Substitutions in an antibody Fv modelled against elongation factor 1-beta

The target was elongation factor 1-beta from Thermoplasmata, possibly a single domain of it, with this sequence: MAEIYSVYELFPDGDSADVATIAAAVAKAVPAGVEVKKTEVREHVFGLKKVYAEFLLNADDEMIGSKLEDALSGIEGVGSIECVSSTNV

The starting Fv, numbered sequentially along each chain, was: VH: DVKLVESGGGLVKLGGSLKLSCAASGFKSKFNLYSWVRQTPEKRLELVATIGMRDGGTYHPDTMKGRFTISRDNAKNTLYLQMSSLKSEDTALYYCARYENYRNLKLAYWGQGTTLTVSS VL: DVVMTQTPLSLPVSLGDPASISCRSSQSLEEDDDDSLFHWYLQKPGQSPKLLIYKASNRASGVPDKFSGSGSGTDFTLKISRVEAEDQGVYFCSQVSDEQLTFGGGTKLEIK

The two are predicted to dock like this:
Amino acid sequence: MAEIYSVYELFPDGDSADVATIAAAVAKAVPAGVEVKKTEVREHVFGLKKVYAEFLLNADDEMIGSKLEDALSGIEGVGSIECVSSTNV
Amino acid sequence: DVKLVESGGGLVKLGGSLKLSCAASGFKSKFNLYSWVRQTPEKRLELVATIGMRDGGTYHPDTMKGRFTISRDNAKNTLYLQMSSLKSEDTALYYCARYENYRNLKLAYWGQGTTLTVSS
Amino acid sequence: DVVMTQTPLSLPVSLGDPASISCRSSQSLEEDDDDSLFHWYLQKPGQSPKLLIYKASNRASGVPDKFSGSGSGTDFTLKISRVEAEDQGVYFCSQVSDEQLTFGGGTKLEIK
């Protein structure tokens, strides 16, 4: 089984967004073939917060990366996402 | 049409007080993080204060704490800089600037500035 | 505090020649890599600063491709491939980290 370990950051769409609720929503949002390894709320700058998340992806599906990004971007309150790293494992 | 307009600058004596205003208009983004940035006569840029949107969180560099206070009036879409105990080194052009988003925190929008001159 | 040091402070350039401006931070800006919030601004004479390059290498909207940014860690460079009169002004580097926004001292670019 080909697997990819990916790290994402999720940024709220405004300063009033509930970052803890966004973090809690990650596990429900991921598509089949993705395992959530870690989610946490982290500091950004100026007291702003972001969601840090780690995933294990089944790379037998060539579309799994884009499916994950679509799912994360679709979480209510998320303004943008960034892939921090992506590594074959 | 996005616009930031600073006002309230002028000539103030040493130890005096002054309140600057910045009226923001035309912005559609939910992301409303603003800074006052001043430019000294030597043309250096320095952060004075930053304010977050709905919860009103503020940040003042240590060099500005106790003398300068940033605030906002959401009904007027206006932010303020209250300055007190003014010193000669506070003479500067004060810009209001707005960040574009959380991810890269770039100051994409700047006003034209308002000048503070502190005389002895 | 993170100190940003620009060189040169003054950069006279012949019309049409390339230009290069360096900025060094007192601390690495890539400790976790995703927070490299390093930006370049240009202040033309009589104008407010305007964003030129964000996150070290990304051109802001409307910025011509003759401007390019590069670098990582502590060392960053802005290059202008062919300087024109409209490129004159003061260039500032900046960073945002750990509740700080700090700027370099500026580089004044002039046509000689």

All structures and effects described here are unverified predictions from a structural model, not measurements.

Trial 1 concerned light-chain p.Ser97Ala, and the predicted consequence was that binding held. Ser97, in CDR-L3, had only grazed the target's Val45, and alanine made no lasting contact with the target. The serine hydroxyl therefore appeared to contribute little. The substitution was not kept, and the starting design remained the parent sequence.

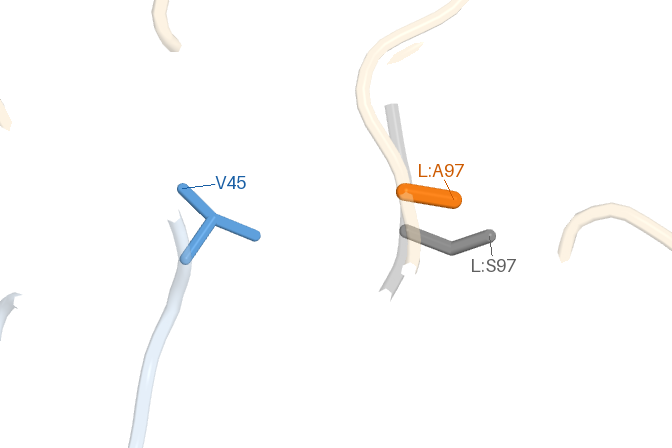
Light-chain p.Ser97Ala beside target Val45, with the old side chain in gray, the new one in orange and the target in blue. In every panel, a dashed line is a polar contact in that particular model; only those that persist from model to model count as bonds in the text.

In trial 2, the heavy-chain p.Arg54Ser variant's predicted affinity was higher than that of the parent sequence. Arg54, in CDR-H2, had made only glancing contact with Asp15 and Ser16 in a loop of the target. Serine hydrogen-bonded to Asp15 through both its backbone and its side chain. CDR-H1 also became more involved: heavy-chain Phe31 settled against target Gly14 and Asp15, and the backbone of heavy-chain Asn32 bonded to Asp15. Arginine might seem the natural partner for an aspartate, but it had formed no salt bridge here, and a short hydrogen-bond donor probably let the loops sit closer together. Ser54 was carried forward.

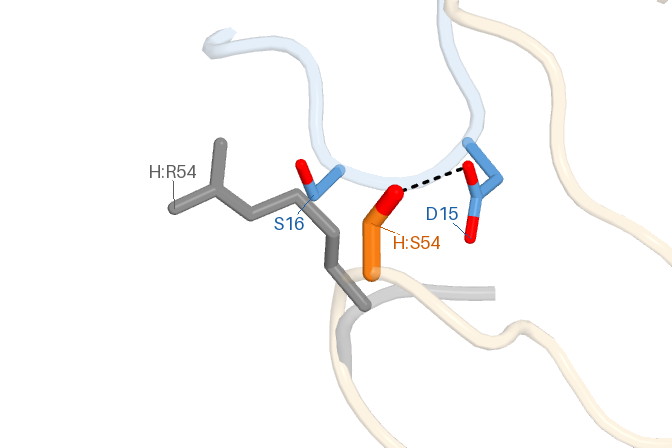
Heavy-chain p.Arg54Ser with target Asp15 and Ser16.

When light-chain p.Glu99Thr was introduced in trial 3, modelled binding was left essentially unchanged. Glu99, in CDR-L3, had rested against the target's Phe46, which the shorter threonine only brushed. Elsewhere, light-chain Asp35 came near the like-charged target Glu82. Neither shift carried an evident cost, suggesting that little depended on the glutamate's contact with the ring. The parent sequence kept Glu99.

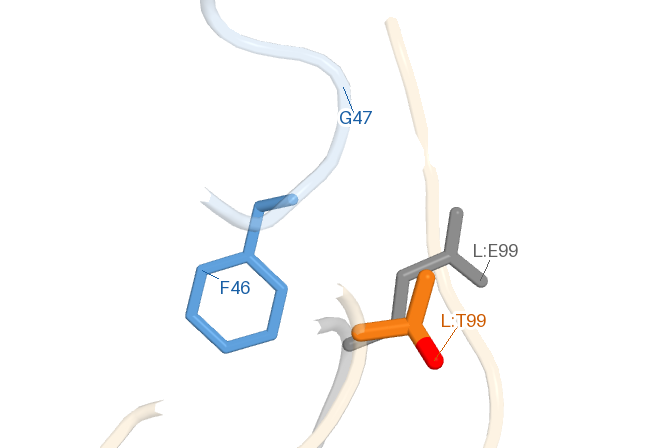
Light-chain p.Glu99Thr with target Phe46 and Gly47.

The substitution in trial 4 was light-chain p.Leu37Ala, and predicted binding worsened. Leu37, in CDR-L1, had lightly touched the target's His44 and Val45, whereas alanine kept no steady contact. Light-chain Asp34 also ended up near target Glu9, placing negative charges together. Although its contact was marginal, the leucine may have filled space beside Val45 or held this acidic CDR in position. Leu37 was retained.

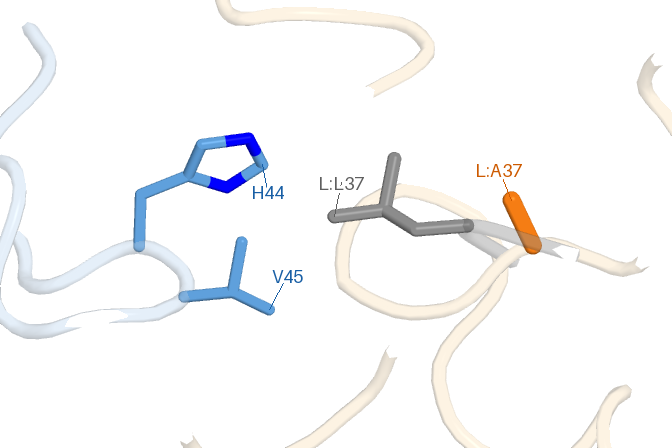
Light-chain p.Leu37Ala with target His44 and Val45.

Compared with the parent sequence, the heavy-chain p.Tyr99Val variant of trial 5 had a far lower predicted affinity. Tyr99, in CDR-H3, had lain against the target's Phe46. With valine, the model could not place the Fv on the target with confidence, so there were no new contacts to interpret. A short, branched side chain cannot replace the broad face of an aromatic ring, and the tyrosine may have supported the shape of CDR-H3 as well as the site receiving Phe46. The substitution was discarded.

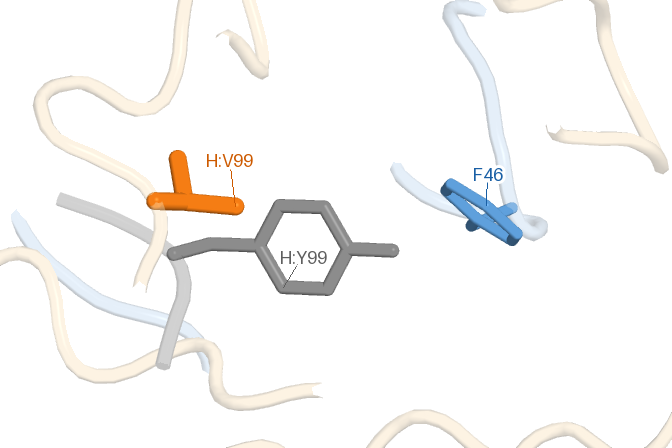
Heavy-chain p.Tyr99Val with target Phe46.

Introducing heavy-chain p.Ser54Ala in trial 6 weakened modelled binding. Alanine still touched the target's Asp15 and kept the backbone hydrogen bond to it, but could not make the side-chain bond. The contacts that heavy-chain Phe31 and Asn32 had gained in trial 2 disappeared, and light-chain Asp35 approached target Glu82. Since both arginine and alanine fared worse than serine, small size alone was evidently insufficient, and the hydroxyl probably helped to secure the Asp15 loop. Ser54 stayed.

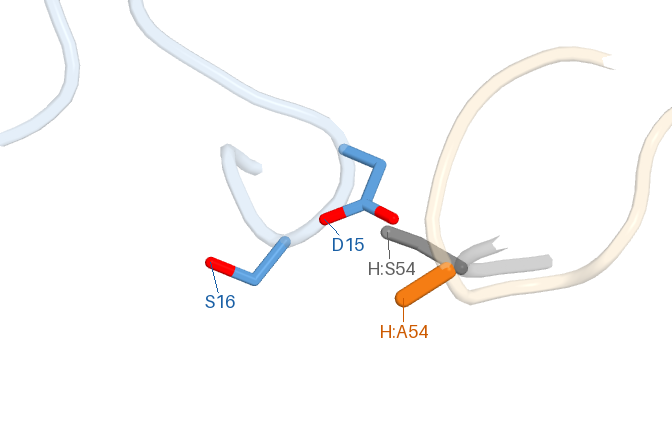
Heavy-chain p.Ser54Ala with target Asp15 and Ser16.

Trial 7 examined light-chain p.Asp98Gly, with the predicted result that binding improved. Before and after, this CDR-L3 position made a backbone-to-backbone hydrogen bond with the target's Phe46, so the contacts did not explain the gain. Glycine may have accommodated the required backbone shape more easily, or it may have helped to remove a charge from beside a hydrophobic patch. Gly98 joined Ser54 in the parent sequence.

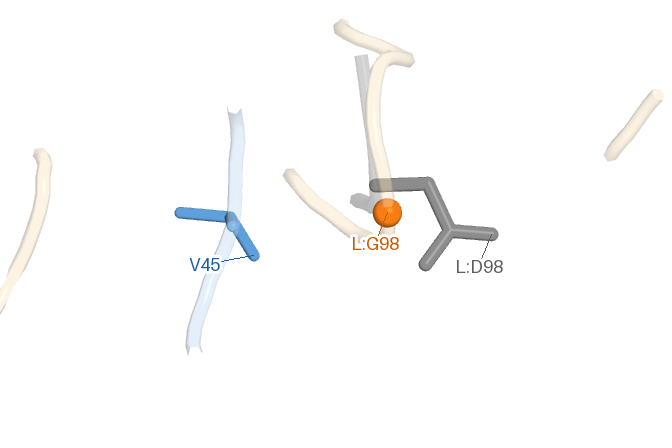
Light-chain p.Asp98Gly with target Val45.

The heavy-chain p.Leu105Met variant in trial 8 was predicted to have higher affinity than the parent sequence. Leu105, in CDR-H3, had contacted the target's His44 and Val45; methionine contacted Val45 and Phe46 instead. The backbone of heavy-chain Met53 also regained a hydrogen bond to target Asp15 that had been present in the starting design. Methionine is unbranched and flexible, which plausibly allowed it to reach further along this hydrophobic surface to the phenylalanine ring. Met105 was carried forward.

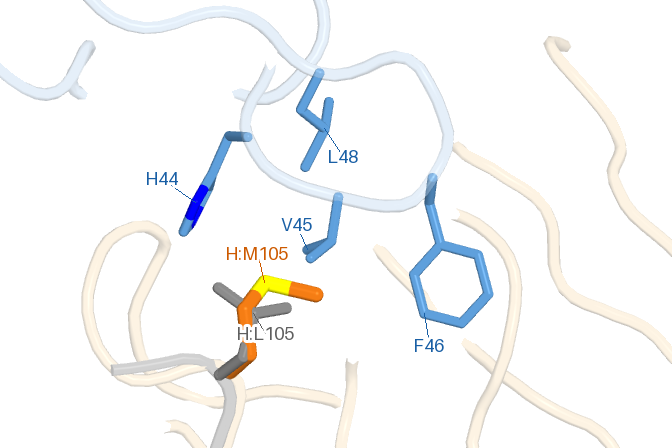
Heavy-chain p.Leu105Met with target His44, Val45, Phe46 and Leu48.

When light-chain p.Glu99Thr was tried again in trial 9, now alongside light-chain Gly98 and heavy-chain Met105, computed binding was essentially unchanged. This time threonine lay against the target's Phe46, as glutamate did. Its fuller contact than in trial 3 brought no advantage, which again suggested a tolerant position. The parent sequence was not altered.

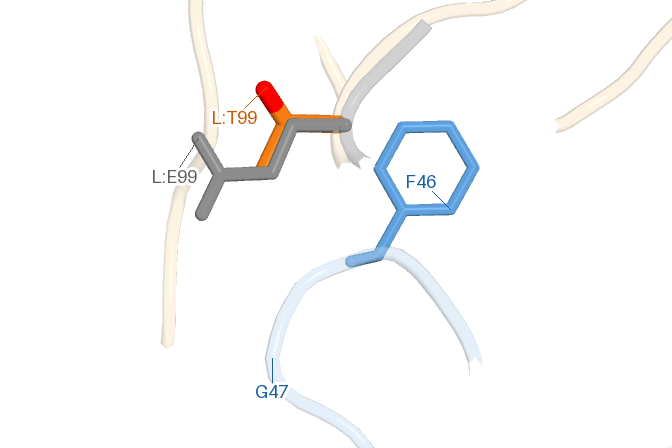
Light-chain p.Glu99Thr with target Phe46 and Gly47.

For heavy-chain p.Gly52Arg, in trial 10, the prediction was that binding held. Gly52, in CDR-H2, had scarcely reached the target's Asp15. Arginine extended across Asp15 and Leu48 and hydrogen-bonded to the backbone of target Phe46. Other heavy-chain residues shifted too: Met105 touched target His44, Arg103 exchanged its salt bridge with target Glu82 for a hydrogen bond to the backbone of Ile81, and Asp55 lost both its contact with target Ser16 and its unfavorable proximity to Asp15. The gains and losses may have cancelled, and Gly52 was retained.

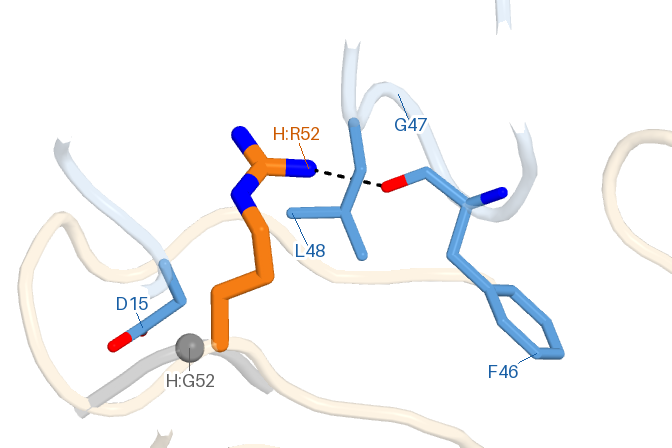
Heavy-chain p.Gly52Arg with target Asp15, Phe46, Gly47 and Leu48.

In trial 11, the heavy-chain p.Arg103Asn variant's expected affinity was about the same as that of the parent sequence. Arg103, in CDR-H3, had lain against the target's Phe11 and Glu82 and formed a salt bridge with the latter. Asparagine touched both residues and replaced the salt bridge with a hydrogen bond. A neutral polar partner for Glu82 thus seemed sufficient, perhaps because water weakens charge pairs at a protein surface. Arg103 stayed.

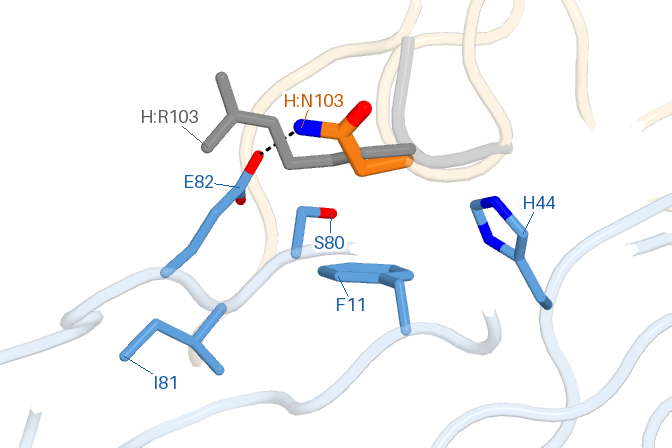
Heavy-chain p.Arg103Asn with target Phe11, His44, Ser80, Ile81 and Glu82.

With light-chain p.Glu99Ser introduced in trial 12, predicted binding was left much as it was. Serine, like glutamate, touched the target's Phe46. Heavy-chain Tyr59 lost its hydrogen bond to the Phe46 backbone and its contact with target Gly47, while heavy-chain Arg103 gained a bond to the backbone of target Ile81. Glutamate, threonine and serine had all performed alike, implying that neither charge nor length mattered much among these polar side chains. The substitution was not kept.

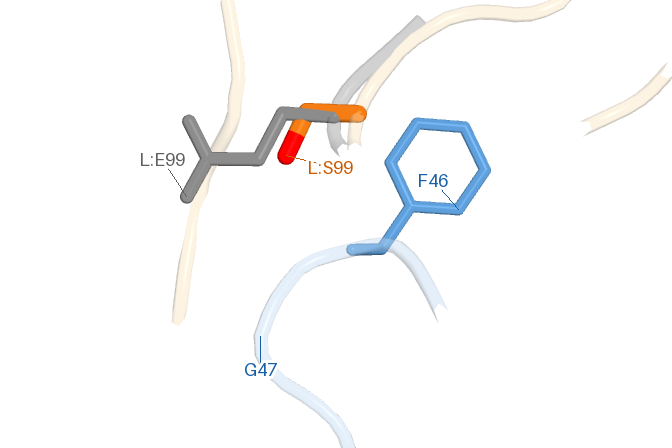
Light-chain p.Glu99Ser with target Phe46 and Gly47.

Trial 13 concerned heavy-chain p.Tyr102Ala, and modelled binding improved. Tyr102, in CDR-H3, had touched the target's Phe11, Pro12, Gly14, His44, Leu48 and Lys49, and had hydrogen-bonded to the Lys49 backbone. Alanine kept only the contacts with Phe11 and Pro12 and the hydrogen bond from its own backbone to His44, while neighboring heavy-chain Arg103 gained contact with target Ser80. The lost contacts did not account for an improvement. One possibility was that the ring had been crowded between the target's loops, and that a methyl group preserved the useful interactions with less strain. Ala102 entered the parent sequence.

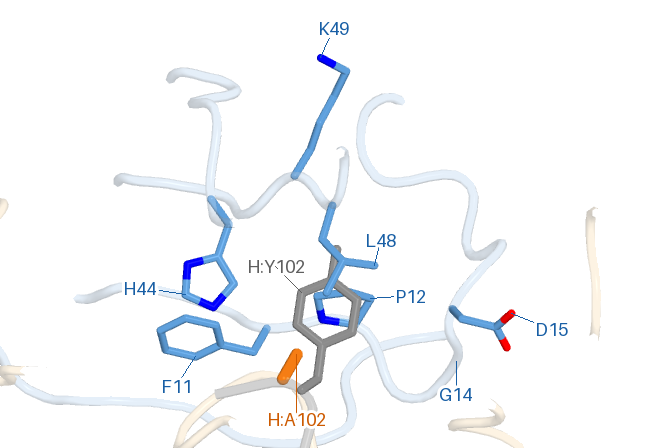
Heavy-chain p.Tyr102Ala with target Phe11, Pro12, Gly14, Asp15, His44, Leu48 and Lys49.

The light-chain p.Asp33Tyr variant of trial 14 had much the same predicted affinity as the parent sequence. Asp33, in CDR-L1, had rested on Val84 in a strand of the target. Tyrosine kept that contact and reached target Tyr52 as well. The added aromatic contact brought no clear benefit, possibly because it lay at the edge of the interface, and Asp33 was retained.

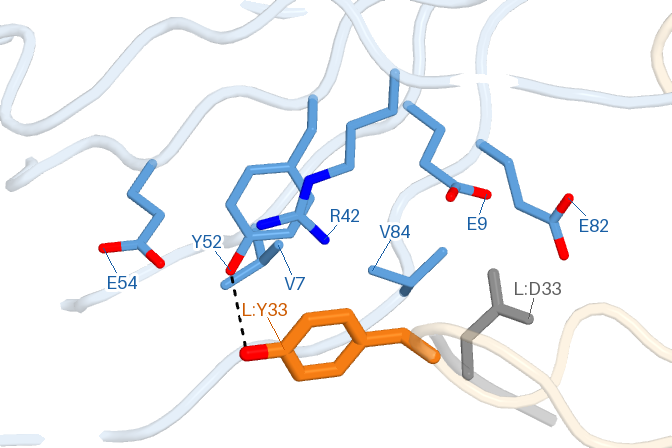
Light-chain p.Asp33Tyr with target residues including Glu9, Tyr52, Glu82 and Val84.

When light-chain p.Lys55Asn was made in trial 15, computed binding remained about the same. Lys55, in CDR-L2, had formed a salt bridge with the target's Glu82, whereas asparagine had no persistent contact with the target. The bridge appeared dispensable, perhaps because heavy-chain Arg103 also paired with Glu82. Heavy-chain Tyr99 lost its contact with target Phe46 too, hinting that the large loss in trial 5 involved more than that contact alone. Lys55 stayed.

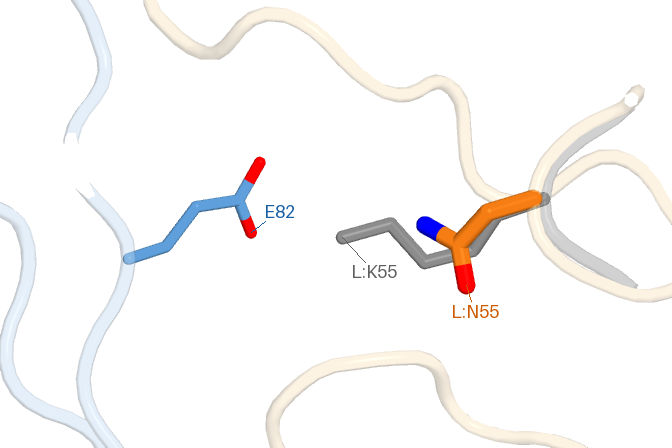
Light-chain p.Lys55Asn with target Glu82.

The substitution in trial 16 was heavy-chain p.Leu33Tyr, and binding was predicted to hold. Leu33, in CDR-H1, had contacted the target's Phe46. Tyrosine did so too, reached Asp15 and Leu48, and hydrogen-bonded to the Phe46 backbone. However, heavy-chain Phe31 lost contact with target Asp15, and heavy-chain Tyr99 with Phe46. Heavy-chain Asp55 moved from target Ser16 to Asp15, bonding to it through its backbone. The larger ring seemed to redistribute contacts in an already occupied space, and it was not adopted.

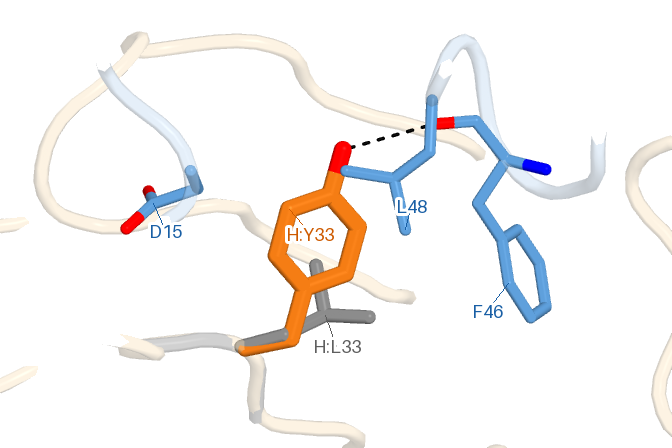
Heavy-chain p.Leu33Tyr with target Asp15, Phe46 and Leu48.

In trial 17, the light-chain p.Asp33Asn variant's modelled affinity was about equal to that of the parent sequence. Asparagine made only slight contact with the target's Val84, against which aspartate had rested. Removing a negative charge from this part of the Fv, which faced target Glu9 and Glu82, gave no evident gain. Together with trial 14, this suggested that the position was permissive, and Asp33 remained.

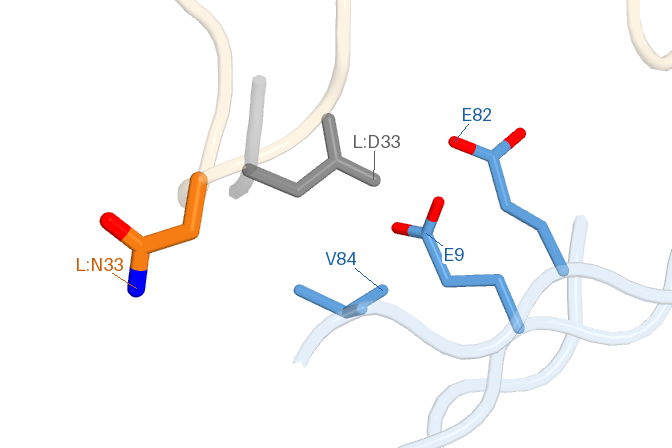
Light-chain p.Asp33Asn with target Glu9, Glu82 and Val84.

The best design overall was the one from trial 13, carrying heavy-chain p.Arg54Ser, p.Tyr102Ala and p.Leu105Met and light-chain p.Asp98Gly. It was predicted to bind far better than the starting Fv, with a confidently modelled interface. Its sequence was: VH: DVKLVESGGGLVKLGGSLKLSCAASGFKSKFNLYSWVRQTPEKRLELVATIGMSDGGTYHPDTMKGRFTISRDNAKNTLYLQMSSLKSEDTALYYCARYENARNMKLAYWGQGTTLTVSS VL: DVVMTQTPLSLPVSLGDPASISCRSSQSLEEDDDDSLFHWYLQKPGQSPKLLIYKASNRASGVPDKFSGSGSGTDFTLKISRVEAEDQGVYFCSQVSGEQLTFGGGTKLEIK

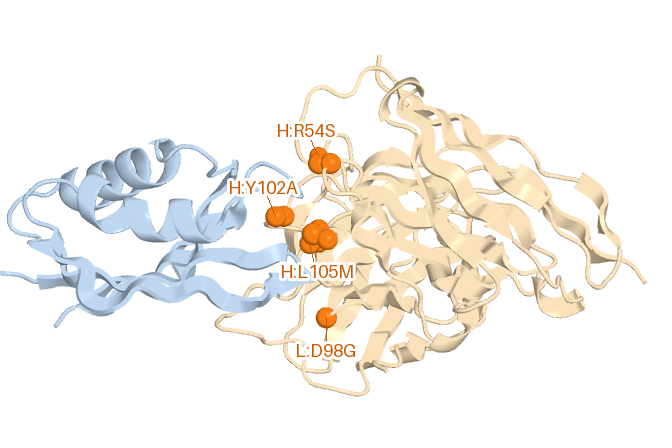
The whole final complex, with the target in pale blue, the Fv in pale orange and the side chains that differ from the start as orange spheres.

Overall, the predictions favored a binder that enclosed the target's Val45, Phe46 and Leu48 with hydrophobic and aromatic side chains. Heavy-chain Leu33, Leu47, Thr50, Tyr59 and Tyr99 and light-chain Val96 surrounded Phe46, although only some were tested. The model preferred tyrosine to valine at heavy-chain position 99, flexible methionine to leucine at heavy-chain 105, and leucine to alanine at light-chain 37. At light-chain 98, where the backbone bonded to Phe46, it preferred glycine to aspartate.

The target's stretch from Phe11 to Ser16 provided the other anchor. There the predictions favored a small hydroxyl side chain at heavy-chain 54, joining the backbones of heavy-chain Asn32 and Met53 in bonding to Asp15, with heavy-chain Phe31 alongside and Lys30 paired with target Asp13. They also favored a small residue at heavy-chain 102, against target Phe11 and Pro12. Target Glu82 was served equally by a charged or a neutral polar partner at heavy-chain 103, and light-chain positions 33, 55, 97 and 99 tolerated every substitution tried. The changes to avoid, by these predictions, were trimming heavy-chain Tyr99 or light-chain Leu37 and removing the hydroxyl of heavy-chain Ser54, while larger side chains at heavy-chain 33 and 52 or light-chain 33 added contacts without improving expected binding.